Scientist: The target is a DUF3786 domain-containing protein from unclassified Candidatus Omnitrophota.

Target sequence: MGYEVALKKAWDTVQDAGIKQQYIKFLNDEYEIDYAEKNIISMSCNAPAKDFYKLLLLHYIANENKVLRLRRDEWISFKDMDGGEAYFPAFEKRAIGPILRKYGNNPAGIFERIKSFNAEKIGTGTAAISISAFPKIKVAVILWAKDDEFSADCNMLFNPEIKDILPTEDTAVLGGIIASLL

Starting minibinder sequence: SAKDEYLDGLEIILDAMKSKMTEKQYEKYKKEIDDAKADPNLSKSEAYQLIKTIKIELEKIRKEKAEEEQ

Structure prediction before any mutation:
Amino acid sequence: MGYEVALKKAWDTVQDAGIKQQYIKFLNDEYEIDYAEKNIISMSCNAPAKDFYKLLLLHYIANENKVLRLRRDEWISFKDMDGGEAYFPAFEKRAIGPILRKYGNNPAGIFERIKSFNAEKIGTGTAAISISAFPKIKVAVILWAKDDEFSADCNMLFNPEIKDILPTEDTAVLGGIIASLL
Amino acid sequence: SAKDEYLDGLEIILDAMKSKMTEKQYEKYKKEIDDAKADPNLSKSEAYQLIKTIKIELEKIRKEKAEEEQ
């Protein structure tokens, strides 16, 4: 899939807004933004970010200033995003399914991954974590164990402010990236 | 146990959407979850059906609140 048109639009938006931010934290990495070359470099790999990472990061920096502060202890589901109900089967396949395959029989296994993320446990009795994906975007992952009668289940939730920062398609991409890295 | 873990997870979801409901609604679901945790005679099948029912009702509340914000 070509990203050339979407990337050009994203760079134009950032430049038209006069944004000069040189670095952005995303998950367990920091990215340098090179406006002169229109490139985004992973500082952990010292290599260009993939196109879909670049697009996600550009959309974030273009819109994060619309959010002045984060609300505490509030979450929304993917279905709350614009068009989220219709897109939910795709989001499930991309983000939820892989997590269930990996952790459905042992949800506590996600806690081994906290040290690889800017993440913390939620609550005391269940396998649930909050990931600081970007400075203004948090993602919760809540897992229920499989047993004889209960199917394993997984919810992925987002802070409400994500609606003002990322399009719904980007939110699905973010969910998929997190699922692949857990 | 799986019953207790399921109910704990459901409680996290309930608490996360507290601002989308009245105090009465919140207290109702909180009590249902607490009673289910405390009931030694609640079968796995009964617990599963209760959890499904509460999830459906919470989804309705989420959807109603989203419509009000428009």

Colleague: Every structure and binding outcome we discuss comes from computation, and none from experiment.

Scientist: What happens if the binder's first helix takes Asp8 to Leu together with Ile13 to Trp?

Colleague: The pair is predicted to impair binding severely. In the starting design, Asp8 rests against target Gly125 in a loop, and Ile13 against target Trp144 on a strand. The variant cannot be placed reliably on the target, so its contacts are unknown. Losing a charge at position 8 or adding a bulky ring at 13 could be responsible. The starting design remains the parent sequence, the one we build on.

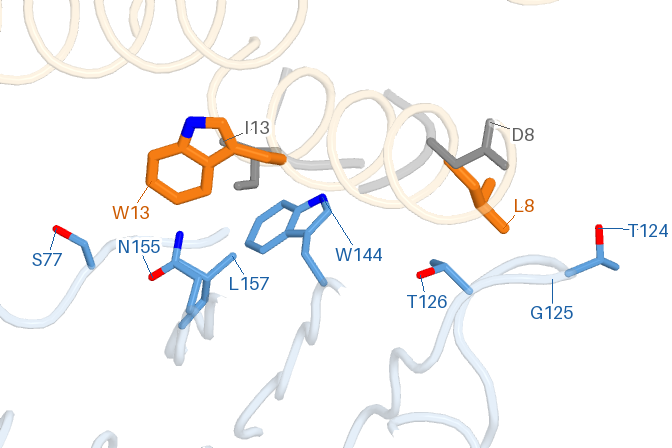
Binder Asp8 to Leu and Ile13 to Trp, with old side chains in gray, new ones in orange, and target residues including Gly125, Trp144 and Leu157 in blue. Throughout, dashed lines are the polar contacts of just the one model drawn; the text follows the consensus of the predictions, so the two can differ.

Scientist: What about Arg62 to Asp, in the binder's third helix?

Colleague: That mutation is predicted to impair binding. Arg62 lies against target Asp80 and forms salt bridges with both it and Glu85. With Asp there, no dependable arrangement of the complex emerges. The likely reason is that a long, positive side chain suits this acidic patch, whereas a short, negative one is repelled. We keep Arg62.

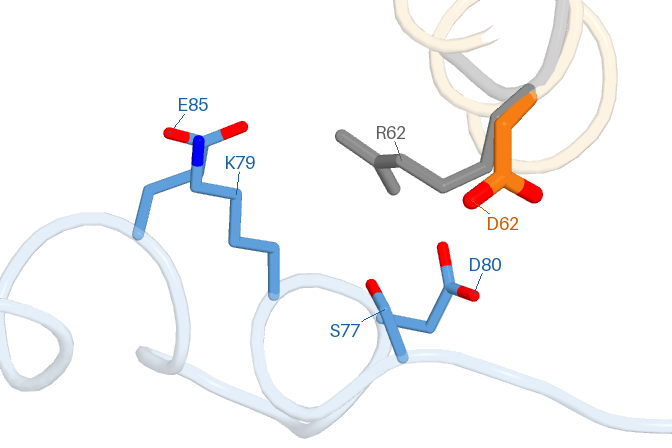
Binder Arg62 to Asp, overlaid on the earlier design's pose, near target Lys79, Asp80 and Glu85.

Scientist: How does Ala16 to Tyr fare in the first helix?

Colleague: It is predicted to impair binding. Binder Ala16 sits against target Trp75, and Tyr keeps that contact while also reaching target Ile122 and Leu157. Those added contacts do not explain the decline. Possibly a methyl group lets the helix settle closely where a large ring is awkward. Ala16 stays.

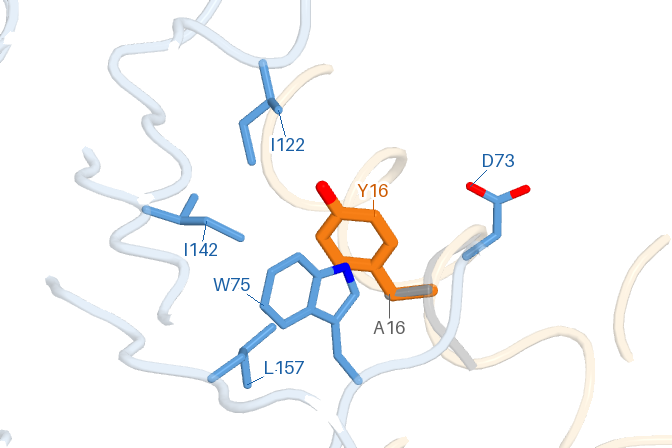
Binder Ala16 to Tyr, with target Trp75, Ile122 and Leu157.

Scientist: Suppose we combine Gly9 to Glu in the first helix with Tyr48 to Leu in the third.

Colleague: Together they are predicted to impair binding greatly. Binder Gly9 only grazes target Thr126, Ile142 and Trp144, while binder Tyr48 leans on target Phe150. The variant has no trustworthy placement. Glu may push a charge into a tight, largely nonpolar space, and Leu gives up an aromatic partner for Phe150, but the effects cannot be separated. Neither is kept.

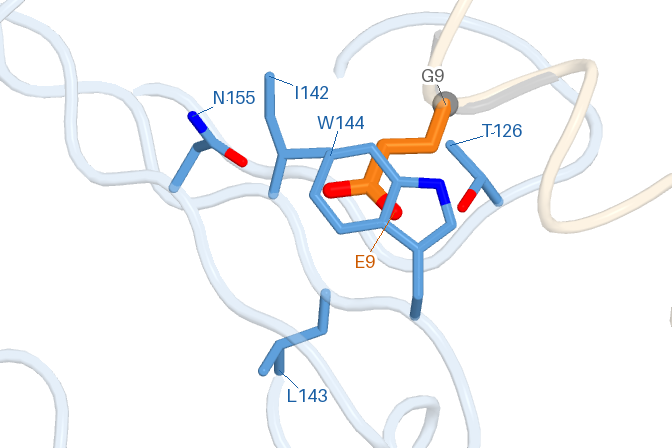
Binder Gly9 to Glu, overlaid on the earlier design's pose, beside target Thr126, Ile142 and Trp144.

Scientist: And Gly9 to Trp by itself?

Colleague: This is also predicted to impair binding. The ring makes fuller contact with target Ile142 and Trp144 than Gly does, but binder Asp8 loses its packing against target Gly125, as does binder Arg62 against target Asp80. I infer that bulk here disturbs how the whole binder sits, which would fit the Glu variant too. The parent sequence retains Gly9.

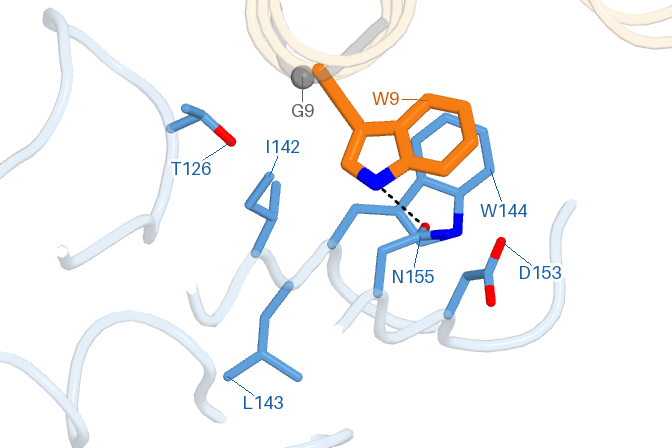
Binder Gly9 to Trp, with target Thr126, Ile142 and Trp144.

Scientist: What does Ile13 to Leu do?

Colleague: It is predicted to improve binding. Both side chains lie against target Trp144, and elsewhere binder Ser19 gains packing against target Glu74. Leu has the same size and nonpolar character as Ile but branches farther from the backbone, which generally suits a helix and may fit this surface better. Leu13 joins the parent sequence.

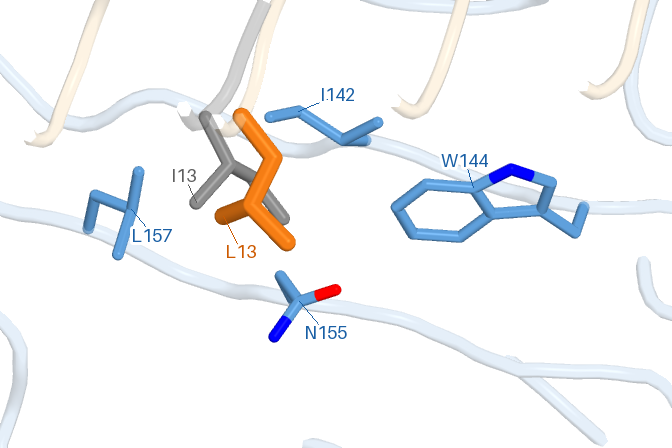
Binder Ile13 to Leu, with target Ile142, Trp144, Asn155 and Leu157.

Scientist: On that background, what about Ser19 to Lys with Tyr48 to Arg?

Colleague: The combination is predicted to improve binding. In the first helix, Lys19 stays against target Glu74 but lacks the hydrogen bond Ser made. In the third, Arg48 keeps Tyr's contact with target Phe150, drops the one with Glu149, and hydrogen bonds to the backbone of Ser151. Arg can do both jobs because it has a long stem and a flat tip rich in hydrogen bond donors.

Elsewhere, binder Ile51 now meets target Trp144 and binder Lys55 hydrogen bonds to target Asn155, while binder Lys44 loses its salt bridges to target Asp147 and Asp148. Neither mutation can be credited alone, and both are carried forward.

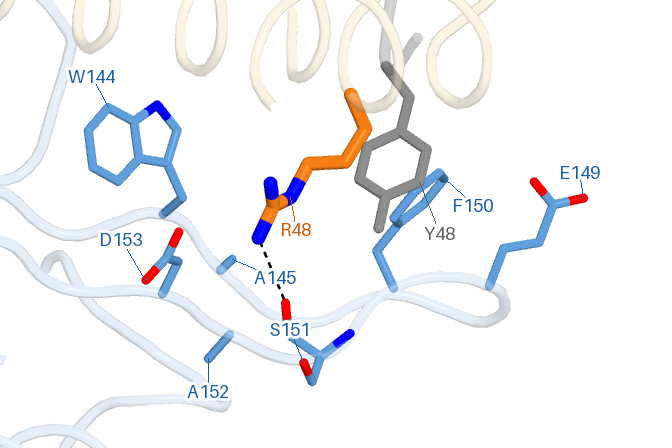
Binder Tyr48 to Arg, with target Glu149, Phe150 and Ser151.

Scientist: What is the result of Leu13 to Trp as a single mutation?

Colleague: Trp is predicted to impair binding sharply. In the current parent sequence, Leu13 nestles against target Ile142 and Asn155, whereas Trp meets Leu157 instead. Hydrogen bonds disappear between binder Tyr6 and the target's Ala145 backbone, and between binder Lys55 and target Asn155. Binder Glu5 gains contact with target Gly125, and binder Lys19 a salt bridge with target Glu74, apparently without compensating. The ring seems too large for this spot, consistent with the earlier variant containing Trp13. Leu stays.

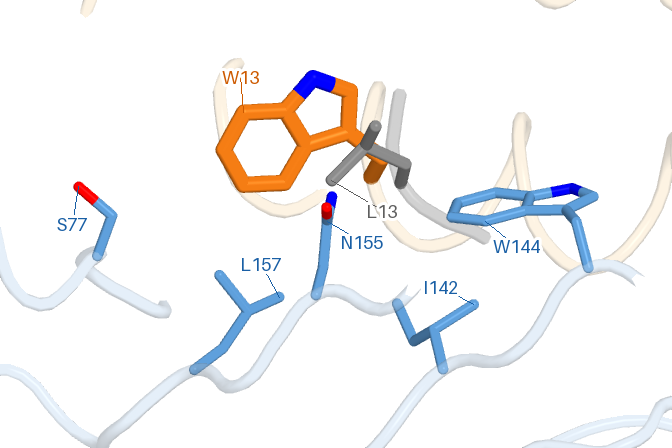
Binder Leu13 to Trp, with target Ile142, Trp144, Asn155 and Leu157.

Scientist: And its neighbour, Ile12 to His?

Colleague: That one is predicted to impair binding by a wide margin. Binder Ile12 spans target Ile122 and Ile142. His still touches Ile122 and adds a hydrogen bond to its backbone, but loses Ile142. A polar ring is probably a poor substitute for a hydrocarbon side chain on this greasy patch, even with the added bond. We retain Ile12.

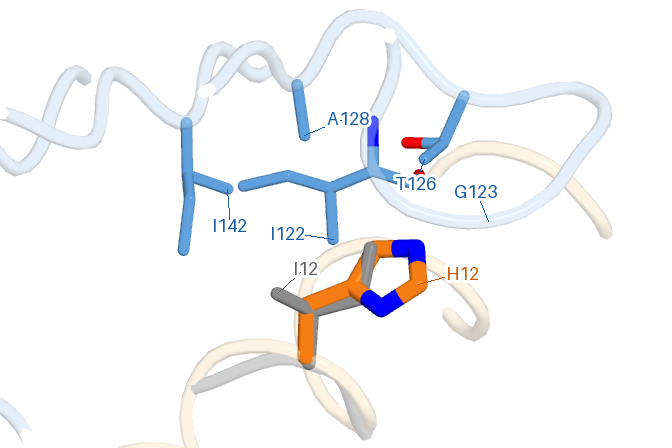
Binder Ile12 to His, with target Ile122, Ala128 and Ile142.

Scientist: How about Ile51 to Val, in the third helix?

Colleague: The mutation is predicted to improve binding. Val touches target Trp144 just as Ile does, and the only other change is that binder Tyr6 loses its packing against target Ala145. The contacts leave the gain unexplained, though a side chain shorter by one carbon may sit more comfortably against the ring. Val51 enters the parent sequence.

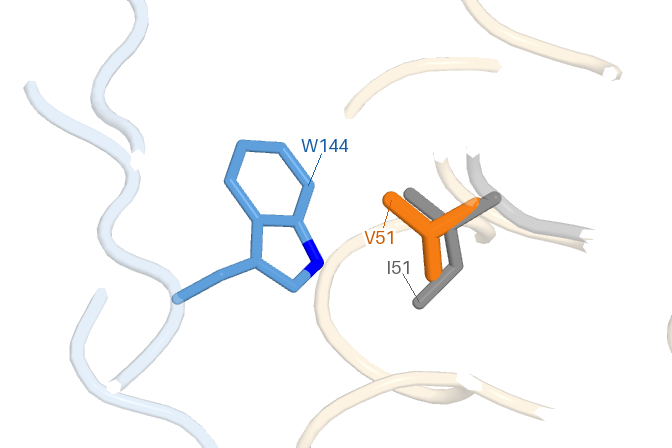
Binder Ile51 to Val beside target Trp144.

Scientist: What comes of Lys44 to Arg plus Arg62 to Asn, in that same helix?

Colleague: They are predicted to impair binding heavily. Binder position 44 is peripheral with either residue, only brushing the target loop around Asp147. Binder Arg62 lies along target Lys79 and Asp80, with salt bridges to Asp80 and Glu85, whereas Asn hardly reaches the surface. Binder Tyr6 also loses hydrogen bonds to target Ala145 and Asp147.

In exchange, binder Asp8, Leu13 and Lys19 gain interactions with target Thr124, Leu157 and Glu74, respectively, and binder Glu59 is no longer close to the like charge of target Glu85. I suspect the lost salt bridges matter most, given Arg62 to Asp, but this pair cannot establish that. Both mutations are dropped.

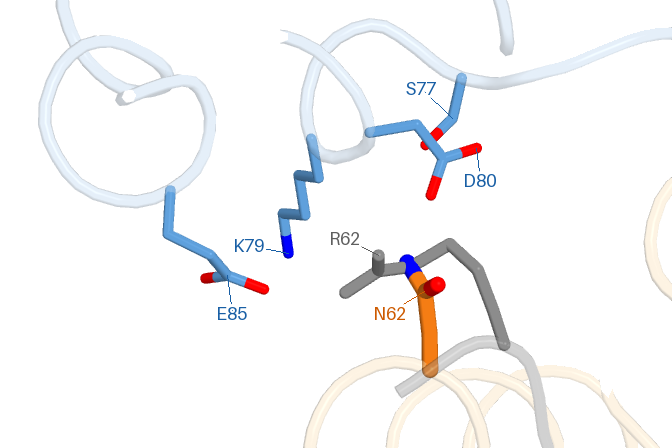
Binder Arg62 to Asn, with target Ser77, Lys79, Asp80 and Glu85.

Scientist: What if Lys20 to Tyr, in the first helix, comes with Val51 to Ile?

Colleague: This variant is predicted to impair binding markedly. Binder Lys20 forms a salt bridge with target Asp80, which Tyr replaces with a hydrogen bond and packing. Position 51 still touches target Trp144. Binder Lys19 loses its packing against target Glu74 and ends up near the positive target Arg71. Restoring Ile51 undoes an earlier gain, and removing a positive charge beside Asp80 may add to the cost, though the Tyr mutation is not isolated. The parent sequence is unchanged.

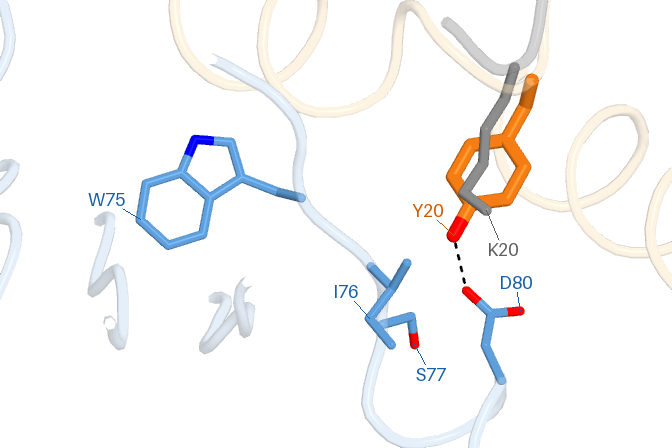
Binder Lys20 to Tyr, with target Trp75, Ser77 and Asp80.

Scientist: What about Glu5 to Asn, early in the first helix?

Colleague: Predicted binding stays about level. Binder Glu5 has a hydrogen bond through its backbone to target Thr126, while Asn only skims Gly125 and Thr126. That suggests this loop contact contributes little. Glu5 remains.

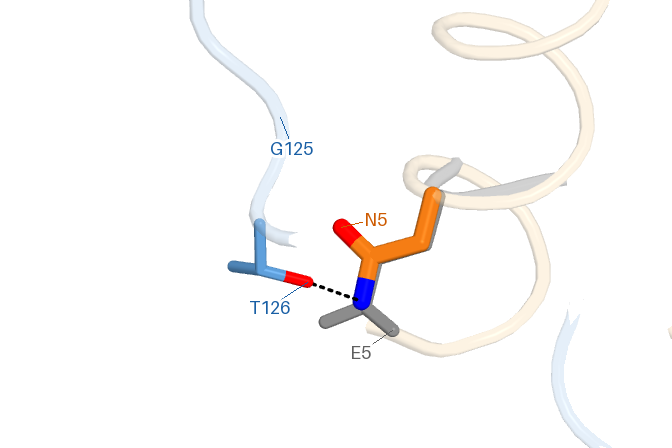
Binder Glu5 to Asn, with target Gly125 and Thr126.

Scientist: And Lys63 to Arg, in the third helix?

Colleague: It makes no appreciable difference to predicted binding. Binder Lys63 scarcely reaches target Glu85, and Arg forms a salt bridge with it. A salt bridge at the edge of an interface may earn little because water competes for both charges. We stay with Lys63.

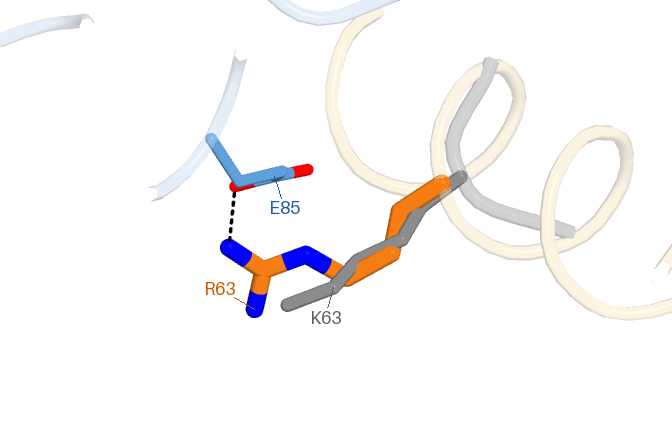
Binder Lys63 to Arg beside target Glu85.

Scientist: How does Tyr6 to Asp turn out?

Colleague: Binding is predicted to be essentially unchanged. Like Tyr, binder Asp6 lies against target Trp144 and keeps the backbone hydrogen bond to it, but the bonds to target Asp147 and the Ala145 backbone are gone. Binder Gln49 also loses contact with target Phe150. Meanwhile binder Lys44 forms a salt bridge with Asp147, and binder Arg48 bonds to the Ala145 backbone, so other residues appear to take over Tyr's partners. Tyr6 is kept.

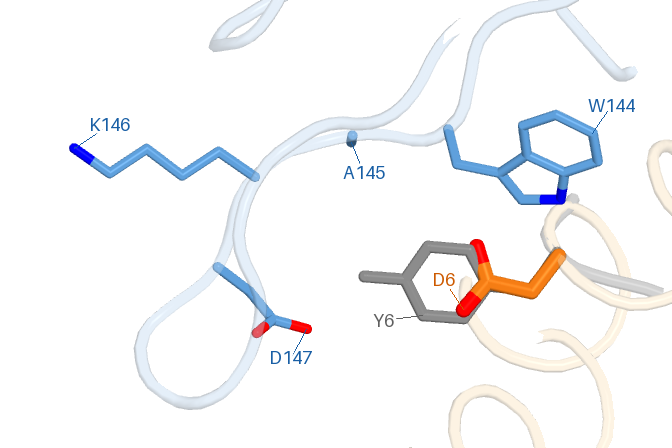
Binder Tyr6 to Asp, with target Trp144, Ala145 and Asp147.

Scientist: Which design is best overall?

Colleague: The one carrying Ile13 to Leu, Ser19 to Lys, Tyr48 to Arg and Ile51 to Val. Together these are predicted to improve binding greatly over the start, and the interface is modelled with confidence.

Final sequence: SAKDEYLDGLEILLDAMKKKMTEKQYEKYKKEIDDAKADPNLSKSEARQLVKTIKIELEKIRKEKAEEEQ

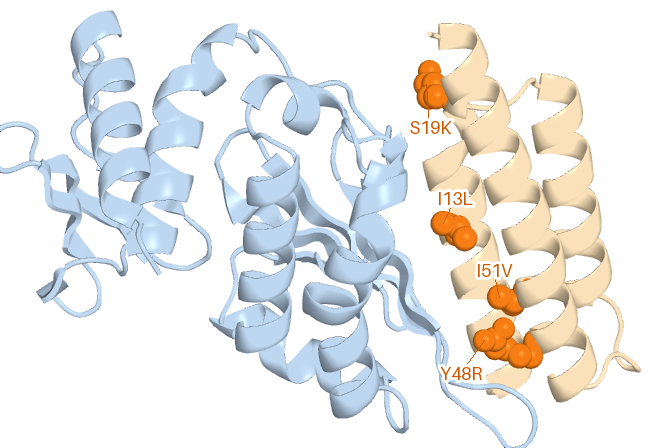
The whole final complex, with the target in pale blue, the binder in pale orange, and side chains that differ from the start as orange spheres.

Scientist: So what does this target want from a binder?

Colleague: The predictions favor a closely fitted nonpolar centre built from modest side chains. Binder Ile12 covers target Ile122 and Ile142, Leu13 meets target Ile142, Trp144 and Asn155, and Val51 also touches Trp144. Binder positions 9 and 16 do best small, as Gly and Ala.

Around that centre, they favor long, positive side chains. Binder Arg62 pairs with target Asp80 and Glu85, and has the most direct support. Binder Lys20 pairs with target Asp80, Lys19 rests on target Glu74, and Arg48 engages target Phe150 and the Ser151 backbone, though these positions change only alongside others. Binder Lys55, never varied, links to target Asp153 and Asn155. Binder positions 5, 6 and 63 tolerate the substitutions tried.

The predictions argue against large rings at binder positions 9, 13 and 16, a polar ring at 12, and an acidic residue at 62. An added contact is not enough in itself: they favor side chains that fit their own spot while keeping the nonpolar centre and the charge pairing around target Asp80 intact.